# Nanobody replacements at the interface with a luciferase-like monooxygenase

The target was a luciferase-like monooxygenase from Actinomycetes.

Target sequence: MYSRRHIDLLRVVSADVVVAEDEATARELATGYGLWVRSIRSGEGAIPFPTPDEARAHHWSAADRELVADRTQTQFVGSPAGVADQLEVLRDATGADELLITTITHDHADRVRSYELLAEEWARR

Starting nanobody, numbered sequentially along the chain: QVQLQESGGGLVQPGGSLRLSCAASGTIDSLGLMGWYRQAPGKERELVASIFSDGTTKYAESVEGRFTISRDNVKNTLYLQMNSLKPEDTAMYYCRDIFQASWGQGTQVTVSS

A model of the two together, with the target as the first chain:
């Protein structure tokens, strides 16, 4: 958390992330995101966040891909350093004063580990 | 994955104007945050201007008041109107989709007499 000495306008930008020790692990953890978003937007009600195997088994129509593209195209997924680099680019391009970070994964422990890894990396910058 | 193609660069005299275009294609639906960056010889790429999907813009101090970023969502095209050009604006200009970390190939702008 940081504070500003003075500010006329506070700009806050949200970012969805999945962070793991390495990029391959992060991508595995993030596999279900598109399907989860689809479940919310299709009117069928939110499903539990899928396992990677469940997500990979899903057959994507063109319409379903279009339905979730904005979310899957704006998620940052990777190592702590890689995601933090991307978040710095986002902050600079938007002029954001604060970033709101959200994470969802199948297992709660992975969600907690993700915030921890990112927070540790961000603190060093 | 979005594919980006810049155009509109060229040679122009100081005080002149150019309009850069960036055509977006591929797997795009709505572009969340787009930017123009530039890289002068021997320098790092720097942000010139950005535009968010809601129309909010941000400009580097060195170009504020002279450059205008805009987008045409029907054509999926990003623009940079550059007026009152100066020699220090000479650079390769790149279009970027910030969230996807996608870059175009670049278009050269050269400002000299």
């Amino acid at each position: 958390m940081y504070s500003r000495r003075h500010i006329d306008l506070l700009r806050v930008v949200s970012a969805d992330v999945v962070v793991a020790e390495d990029e391959a692990t992060a991508r595995e953890l993030a596999t279900g995101y598109g399907l989860w978003v689809r479940s919310i937007r299709s009117g069928e009600g939110a499903i539990p966040f899928p396992t990677p195997d469940e997500a990979r088994a899903h057959h994507w129509s063109a319409a379903d891909r279009e339905l979730v593209a904005d979310r899957t195209q704006t998620q940052f997924v990777g190592s702590p350093a890689g995601v933090a680099d991307q978040l710095e680019v986002l902050r600079d391009a938007t002029g954001a004063d604060e970033l709101l970070i959200t994470t969802i994964t199948h297992d709660h422990a992975d969600r907690v580990r993700s915030y921890e890894l990112l927070a540790e990396e961000w603190a060093r910058r | 994955q979005v594919q980006l193609q810049e155009s509109g660069g060229g040679l122009v005299q100081p005080g002149g104007s150019l309009r850069l275009s960036c055509a977006a294609s591929g797997t795009i639906d709505s572009l969340g945050l787009m930017g123009w960056y530039r890289q002068a010889p021997g320098k790092e790429r720097e942000l010139v201007a950005s535009i968010f999907s809601d129309g909010t813009t941000k400009y580097a101090e060195s170009v504020e008041g002279r450059f205008t970023i805009s987008r045409d969502n029907v054509k999926n095209t990003l623009y940079l109107q550059m007026n009152s050009l100066k020699p220090e604006d000479t650079a390769m200009y790149y279009c970027r989709d910030i969230f996807q970390a996608s870059w175009g190939q670049g278009t050269q702008v050269t400002v000299s007499s």

All structures and effects described here were computed, and none has been confirmed by experiment.

## The CDR2 loop

Trial 1. Swapped into the starting design, which was the initial baseline, G55→R did not appreciably alter predicted binding. Neither glycine nor arginine made a stable contact with the target. The neighbouring binder residue T56 gained a hydrogen bond to target R4 without evident benefit, and the replacement was not kept.

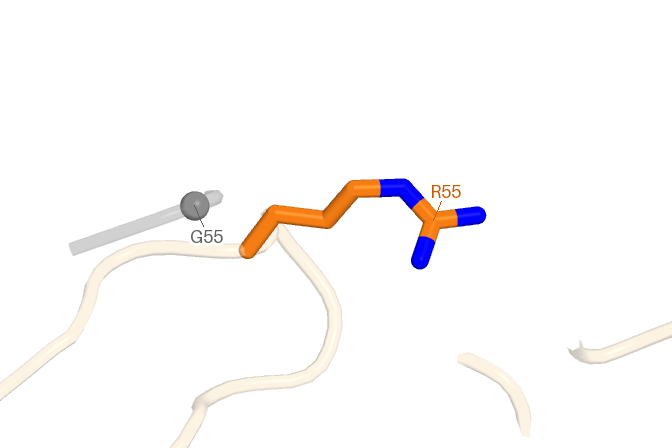
G55→R, with no target residue near enough to draw; close-ups show old side chains in gray, new ones in orange and target residues in blue. Throughout, dashed lines are the polar contacts of just the one model drawn; the discussion ignores those that don't recur across predictions.

Trial 2. In the S53→N variant, the predicted interaction with the target was weakened. Binder S53 had no persistent contact, and the variant could not be placed reliably on the target, so the contacts offered no explanation. Serine was retained.

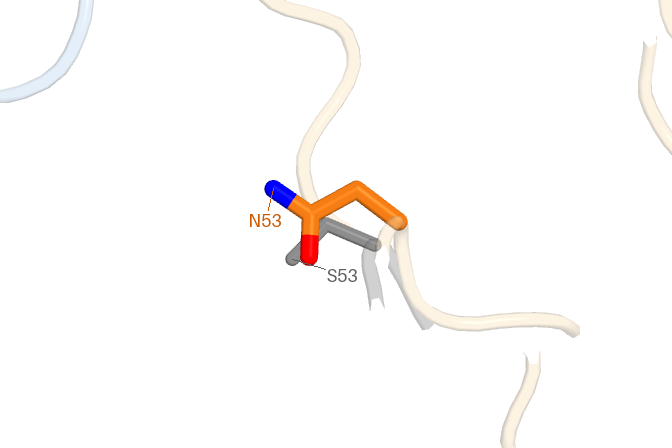
S53→N laid onto the baseline pose, with no target residue near enough to draw.

## CDR3 and neighbouring loops

Trial 3. Grafting T56→S, F99→L and Q100→R onto the baseline loosened its predicted grip and left the pose uncertain. Binder F99 had packed against target T74, F76 and L90, whereas T56 had no stable contact and Q100 only grazed target Q73. Losing an aromatic ring from a largely hydrophobic patch was a plausible cause, but the three effects could not be separated.

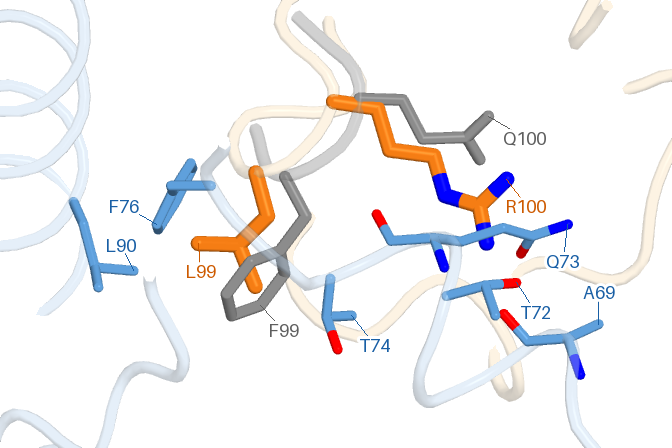
F99→L and Q100→R laid onto the baseline pose, near target Q73, T74, F76 and L90.

Trial 4. Relative to the baseline, S30→W, S50→N and I98→G together greatly weakened the predicted association. Binder S30 in CDR1 had lightly brushed target D70 and Q73. S50 and I98 had both rested against target A93, with S50 also hydrogen-bonding to its backbone. No reliable pose emerged, and the loss could not be assigned to one replacement.

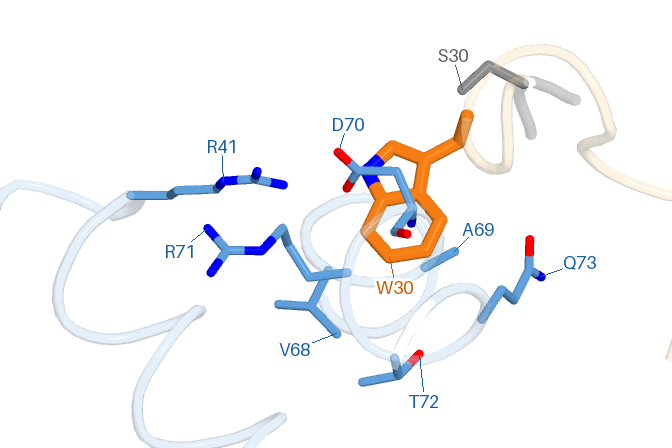
S30→W laid onto the baseline pose, near target A69, D70 and Q73.

Trial 5. Introduced alone, Q100→F severely impaired predicted binding. The binder's glutamine had made only glancing contact with target Q73, and the variant had no well-defined pose. A rigid, nonpolar ring may have suited this polar spot poorly, although so faint a contact hardly explained the size of the loss.

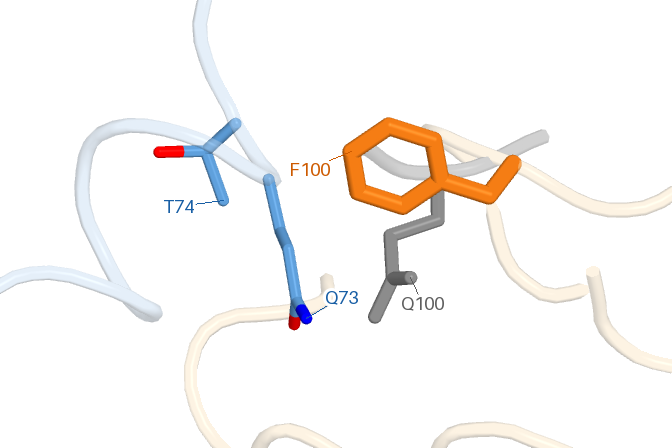
Q100→F beside target Q73 and T74.

## CDR1 and the flanks of the interface

Trial 6. In the S30→N variant, the predicted interaction was essentially preserved. The binder's serine had skimmed target D70 and Q73, and asparagine skimmed only Q73. Exchanging one small polar group for another added no firm contact, and the starting design remained the baseline.

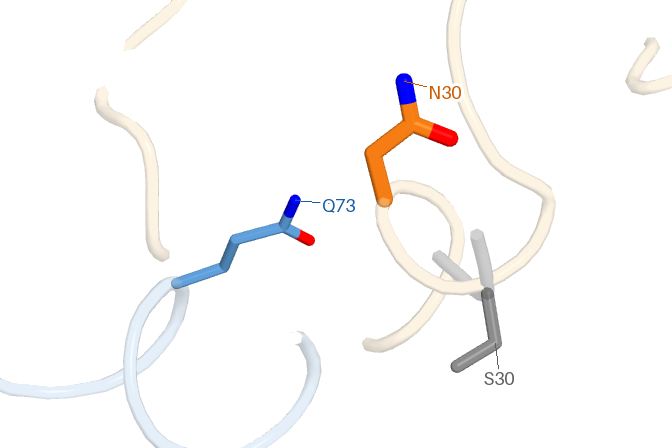
S30→N beside target Q73, with the baseline binder laid onto the new pose.

Trial 7. Grafting S30→V, T56→Y and K58→H onto the baseline improved its predicted grip. In CDR1, V30 packed against target A69, D70 and Q73, and binder D29 gained packing against Q73. In CDR2, Y56 lay against target R4, H6 and R11 and hydrogen-bonded to the last two, where threonine had made no lasting contact. Binder H58 kept the lysine's packing against target T94 and G95 but exchanged a hydrogen bond to the D92 backbone for one to R11.

Tyrosine offers both a broad ring and a hydroxyl, which may have suited this basic patch, and histidine carries less positive charge than lysine. No replacement could be credited individually, and all three entered the baseline.

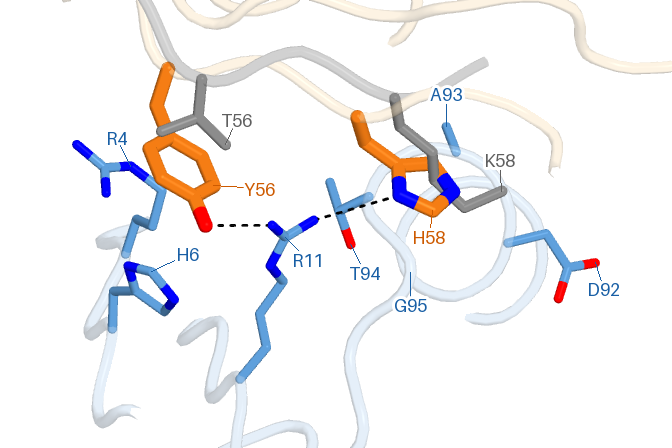
T56→Y and K58→H with target R4, H6, R11, D92, T94 and G95.

Trial 8. Relative to the new baseline, I98→F greatly weakened the predicted association. In this complex the binder's isoleucine only lightly touched target V89 and A93, and the phenylalanine variant gave no dependable pose. The ring may have fitted poorly against the target helix or within CDR3 itself.

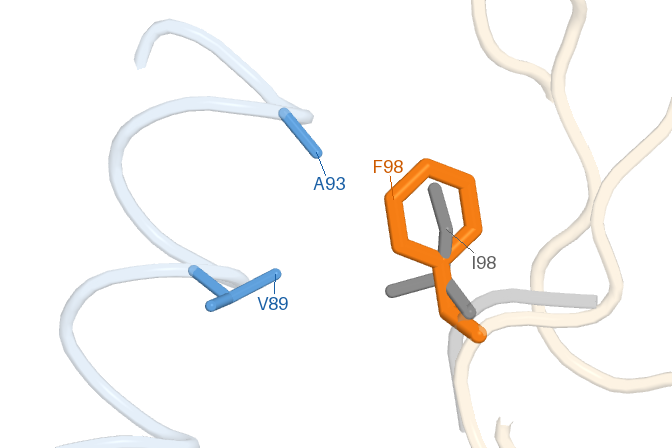
I98→F beside target V89 and A93.

Trial 9. Swapped into the baseline, L31→Y severely impaired predicted binding. The binder's leucine had no consistent contact, whereas tyrosine hydrogen-bonded to target E66 and packed against A69 and D70. However, binder V30 lost its packing against those same two residues, and binder D29 lost target Q73. The tyrosine appeared to displace its neighbours rather than add to them, and it was not kept.

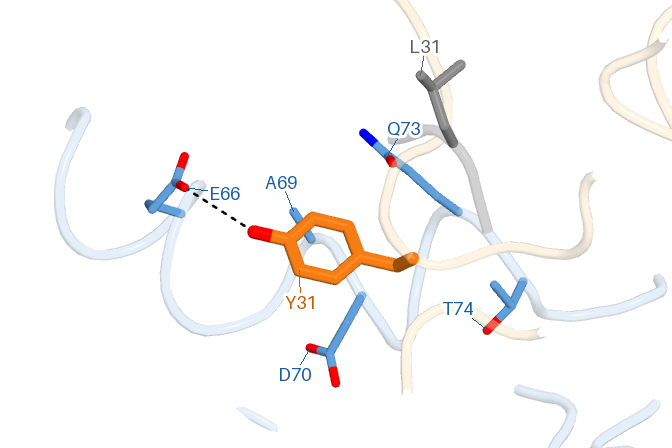
L31→Y near target E66, A69, D70 and Q73, with the baseline binder laid onto the new pose.

## Around target Y2 and A93

Trial 10. In the S53→G variant, the predicted interaction was weakened. In this baseline, binder S53 hydrogen-bonded to target Y2, and glycine made no stable contact. The missing bond may have contributed, but asparagine had also scored poorly when no such bond existed. Serine may therefore also have supported the shape of CDR2.

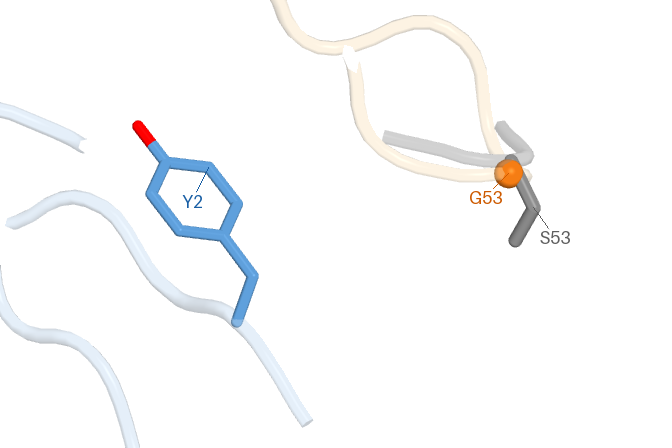
S53→G beside target Y2.

Trial 11. Grafting S50→K onto the baseline greatly loosened its predicted grip. Binder S50 had hydrogen-bonded to the backbone of target A93, and the variant could not be positioned with confidence. A long, charged side chain probably could not fit where a small hydroxyl had approached the helix so closely.

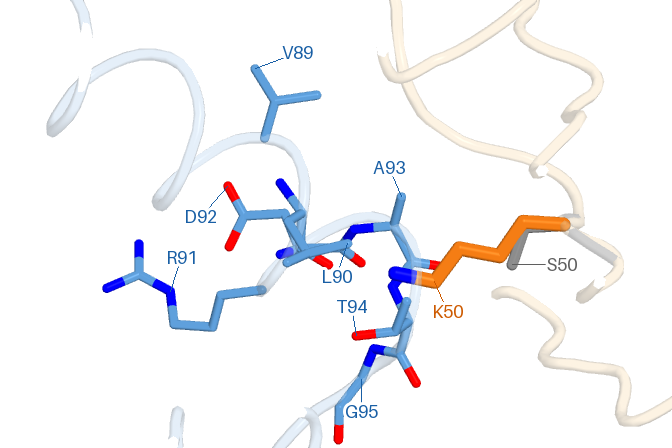
S50→K laid onto the baseline pose, near target D92, A93 and T94.

Trial 12. Relative to the baseline, I98→V sharply weakened the predicted association and left the pose unresolved. Valine is only one carbon smaller than isoleucine, and the slight contacts with target V89 and A93 did not account for the loss. Since both a larger and a smaller side chain fared badly, binder position 98 seemed to need the particular shape of isoleucine, perhaps to organize CDR3.

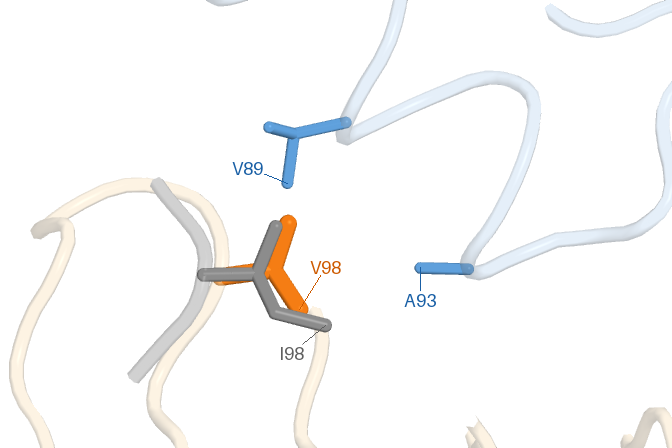
I98→V beside target V89 and A93.

Trial 13. Swapped in together, G32→D, S50→A and Y56→R severely impaired predicted binding, and no trustworthy pose was obtained. Binder G32 had only brushed target Y2. Alanine removed the hydroxyl that had bonded to the target A93 backbone, and arginine put a positive charge where tyrosine had engaged target R4, H6 and R11. Either change could have been costly, as could losing the flexible glycine, but none was tested alone.

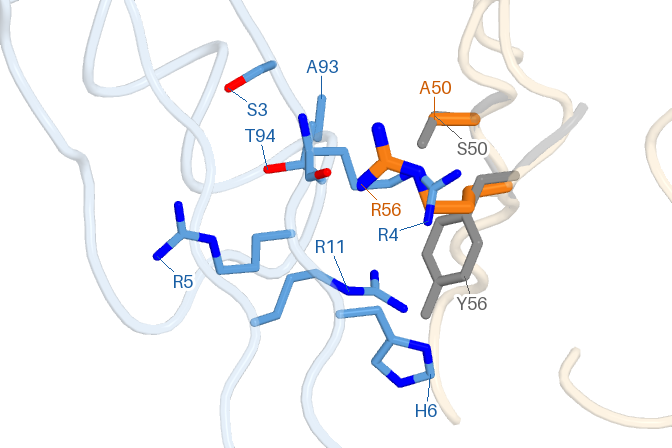
Y56→R and S50→A laid onto the baseline pose, near target R4, H6, R11 and A93.

## The face formed by CDR1 and CDR2

Trial 14. In the G55→R variant of the current baseline, the predicted interaction was strengthened. Like glycine, the arginine made no stable contact, but the pose shifted. Binder L33 gained packing against target L90 and A93, and binder F52 against target T74. Meanwhile, binder D29 lost target Q73, and V30 lost target A69 and D70.

The benefit thus seemed indirect, perhaps arising from closer seating on the hydrophobic patch. A replacement that had been neutral in the starting design was now carried forward.

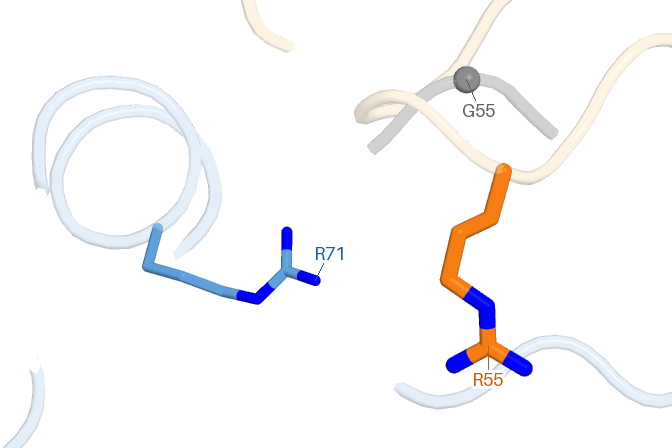
G55→R near target R71, with the baseline binder laid onto the new pose.

Trial 15. Grafting L31→Y onto this baseline improved its predicted grip. Leucine had only grazed target Q73, whereas tyrosine packed against target A69, D70 and Q73 and hydrogen-bonded to Q73 through its own backbone. Binder V30 also formed a backbone hydrogen bond to target Q73, and D29 regained packing there, although binder I98 lost its packing against target A93.

In contrast to trial 9, V30 had already vacated target A69 and D70, so the ring probably filled free surface without competing for it. The replacement joined the baseline.

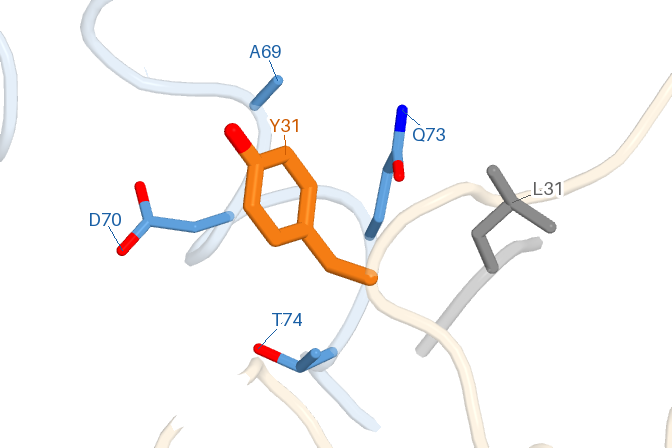
L31→Y with target A69, D70, Q73 and T74.

Trial 16. Relative to the baseline, F52→W left the predicted association about the same. The tryptophan kept the phenylalanine's packing against target T74, F76 and L90 and also reached V13 and A15. Binder H58, however, lost its hydrogen bond to the target T94 backbone. These changes may have offset each other, and phenylalanine was retained.

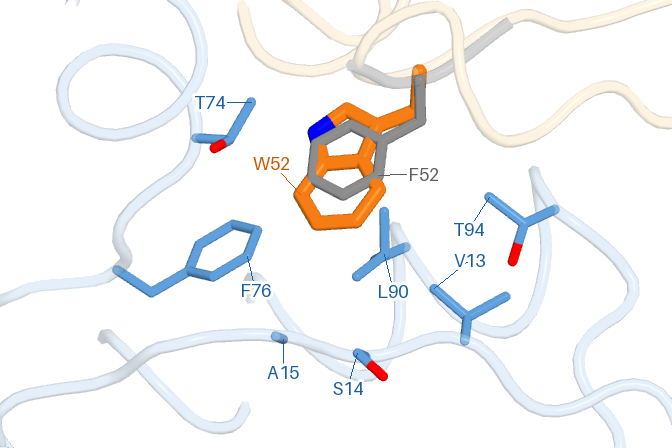
F52→W with target V13, A15, T74, F76, L90 and T94.

## What the predictions favored at this target

The best design came from trial 15 and carried S30→V, L31→Y, G55→R, T56→Y and K58→H. It was predicted to bind far better than the starting nanobody, with a confidently modelled interface.

Final sequence: QVQLQESGGGLVQPGGSLRLSCAASGTIDVYGLMGWYRQAPGKERELVASIFSDRYTHYAESVEGRFTISRDNVKNTLYLQMNSLKPEDTAMYYCRDIFQASWGQGTQVTVSS

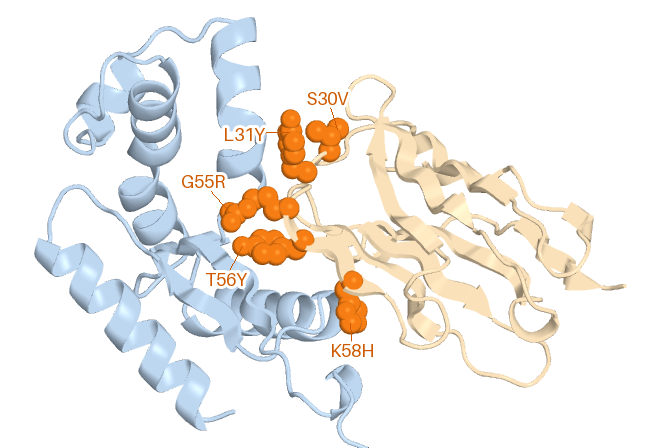
The final complex, with the target in pale blue, the binder in pale orange and side chains that differ from the start as orange spheres.

The predictions favored hydrophobic side chains over the patch formed by target T74, F76, V89, L90 and A93. Binder L33, L47, F52 and F99 covered it, and either phenylalanine or tryptophan served at position 52. A small hydroxyl at binder position 50 suited the target A93 backbone.

The flanks favored rings combined with hydrogen bonds. Binder Y31 covered target A69, D70 and Q73, while the backbones of V30 and Y31 bonded to Q73. In the final pose, binder Y56 packed against target V13 and bonded to the S14 backbone, the backbone of binder T57 bonded to target R11, and binder H58 held target T94 and G95.

The predictions disfavored lysine at binder position 50, phenylalanine at 100, and each tested departure from S53 or I98, even though these two made few contacts. They favored R55 only after the replacements at 30, 56 and 58, and Y31 only once R55 had shifted the pose, so neither should be expected to help in isolation.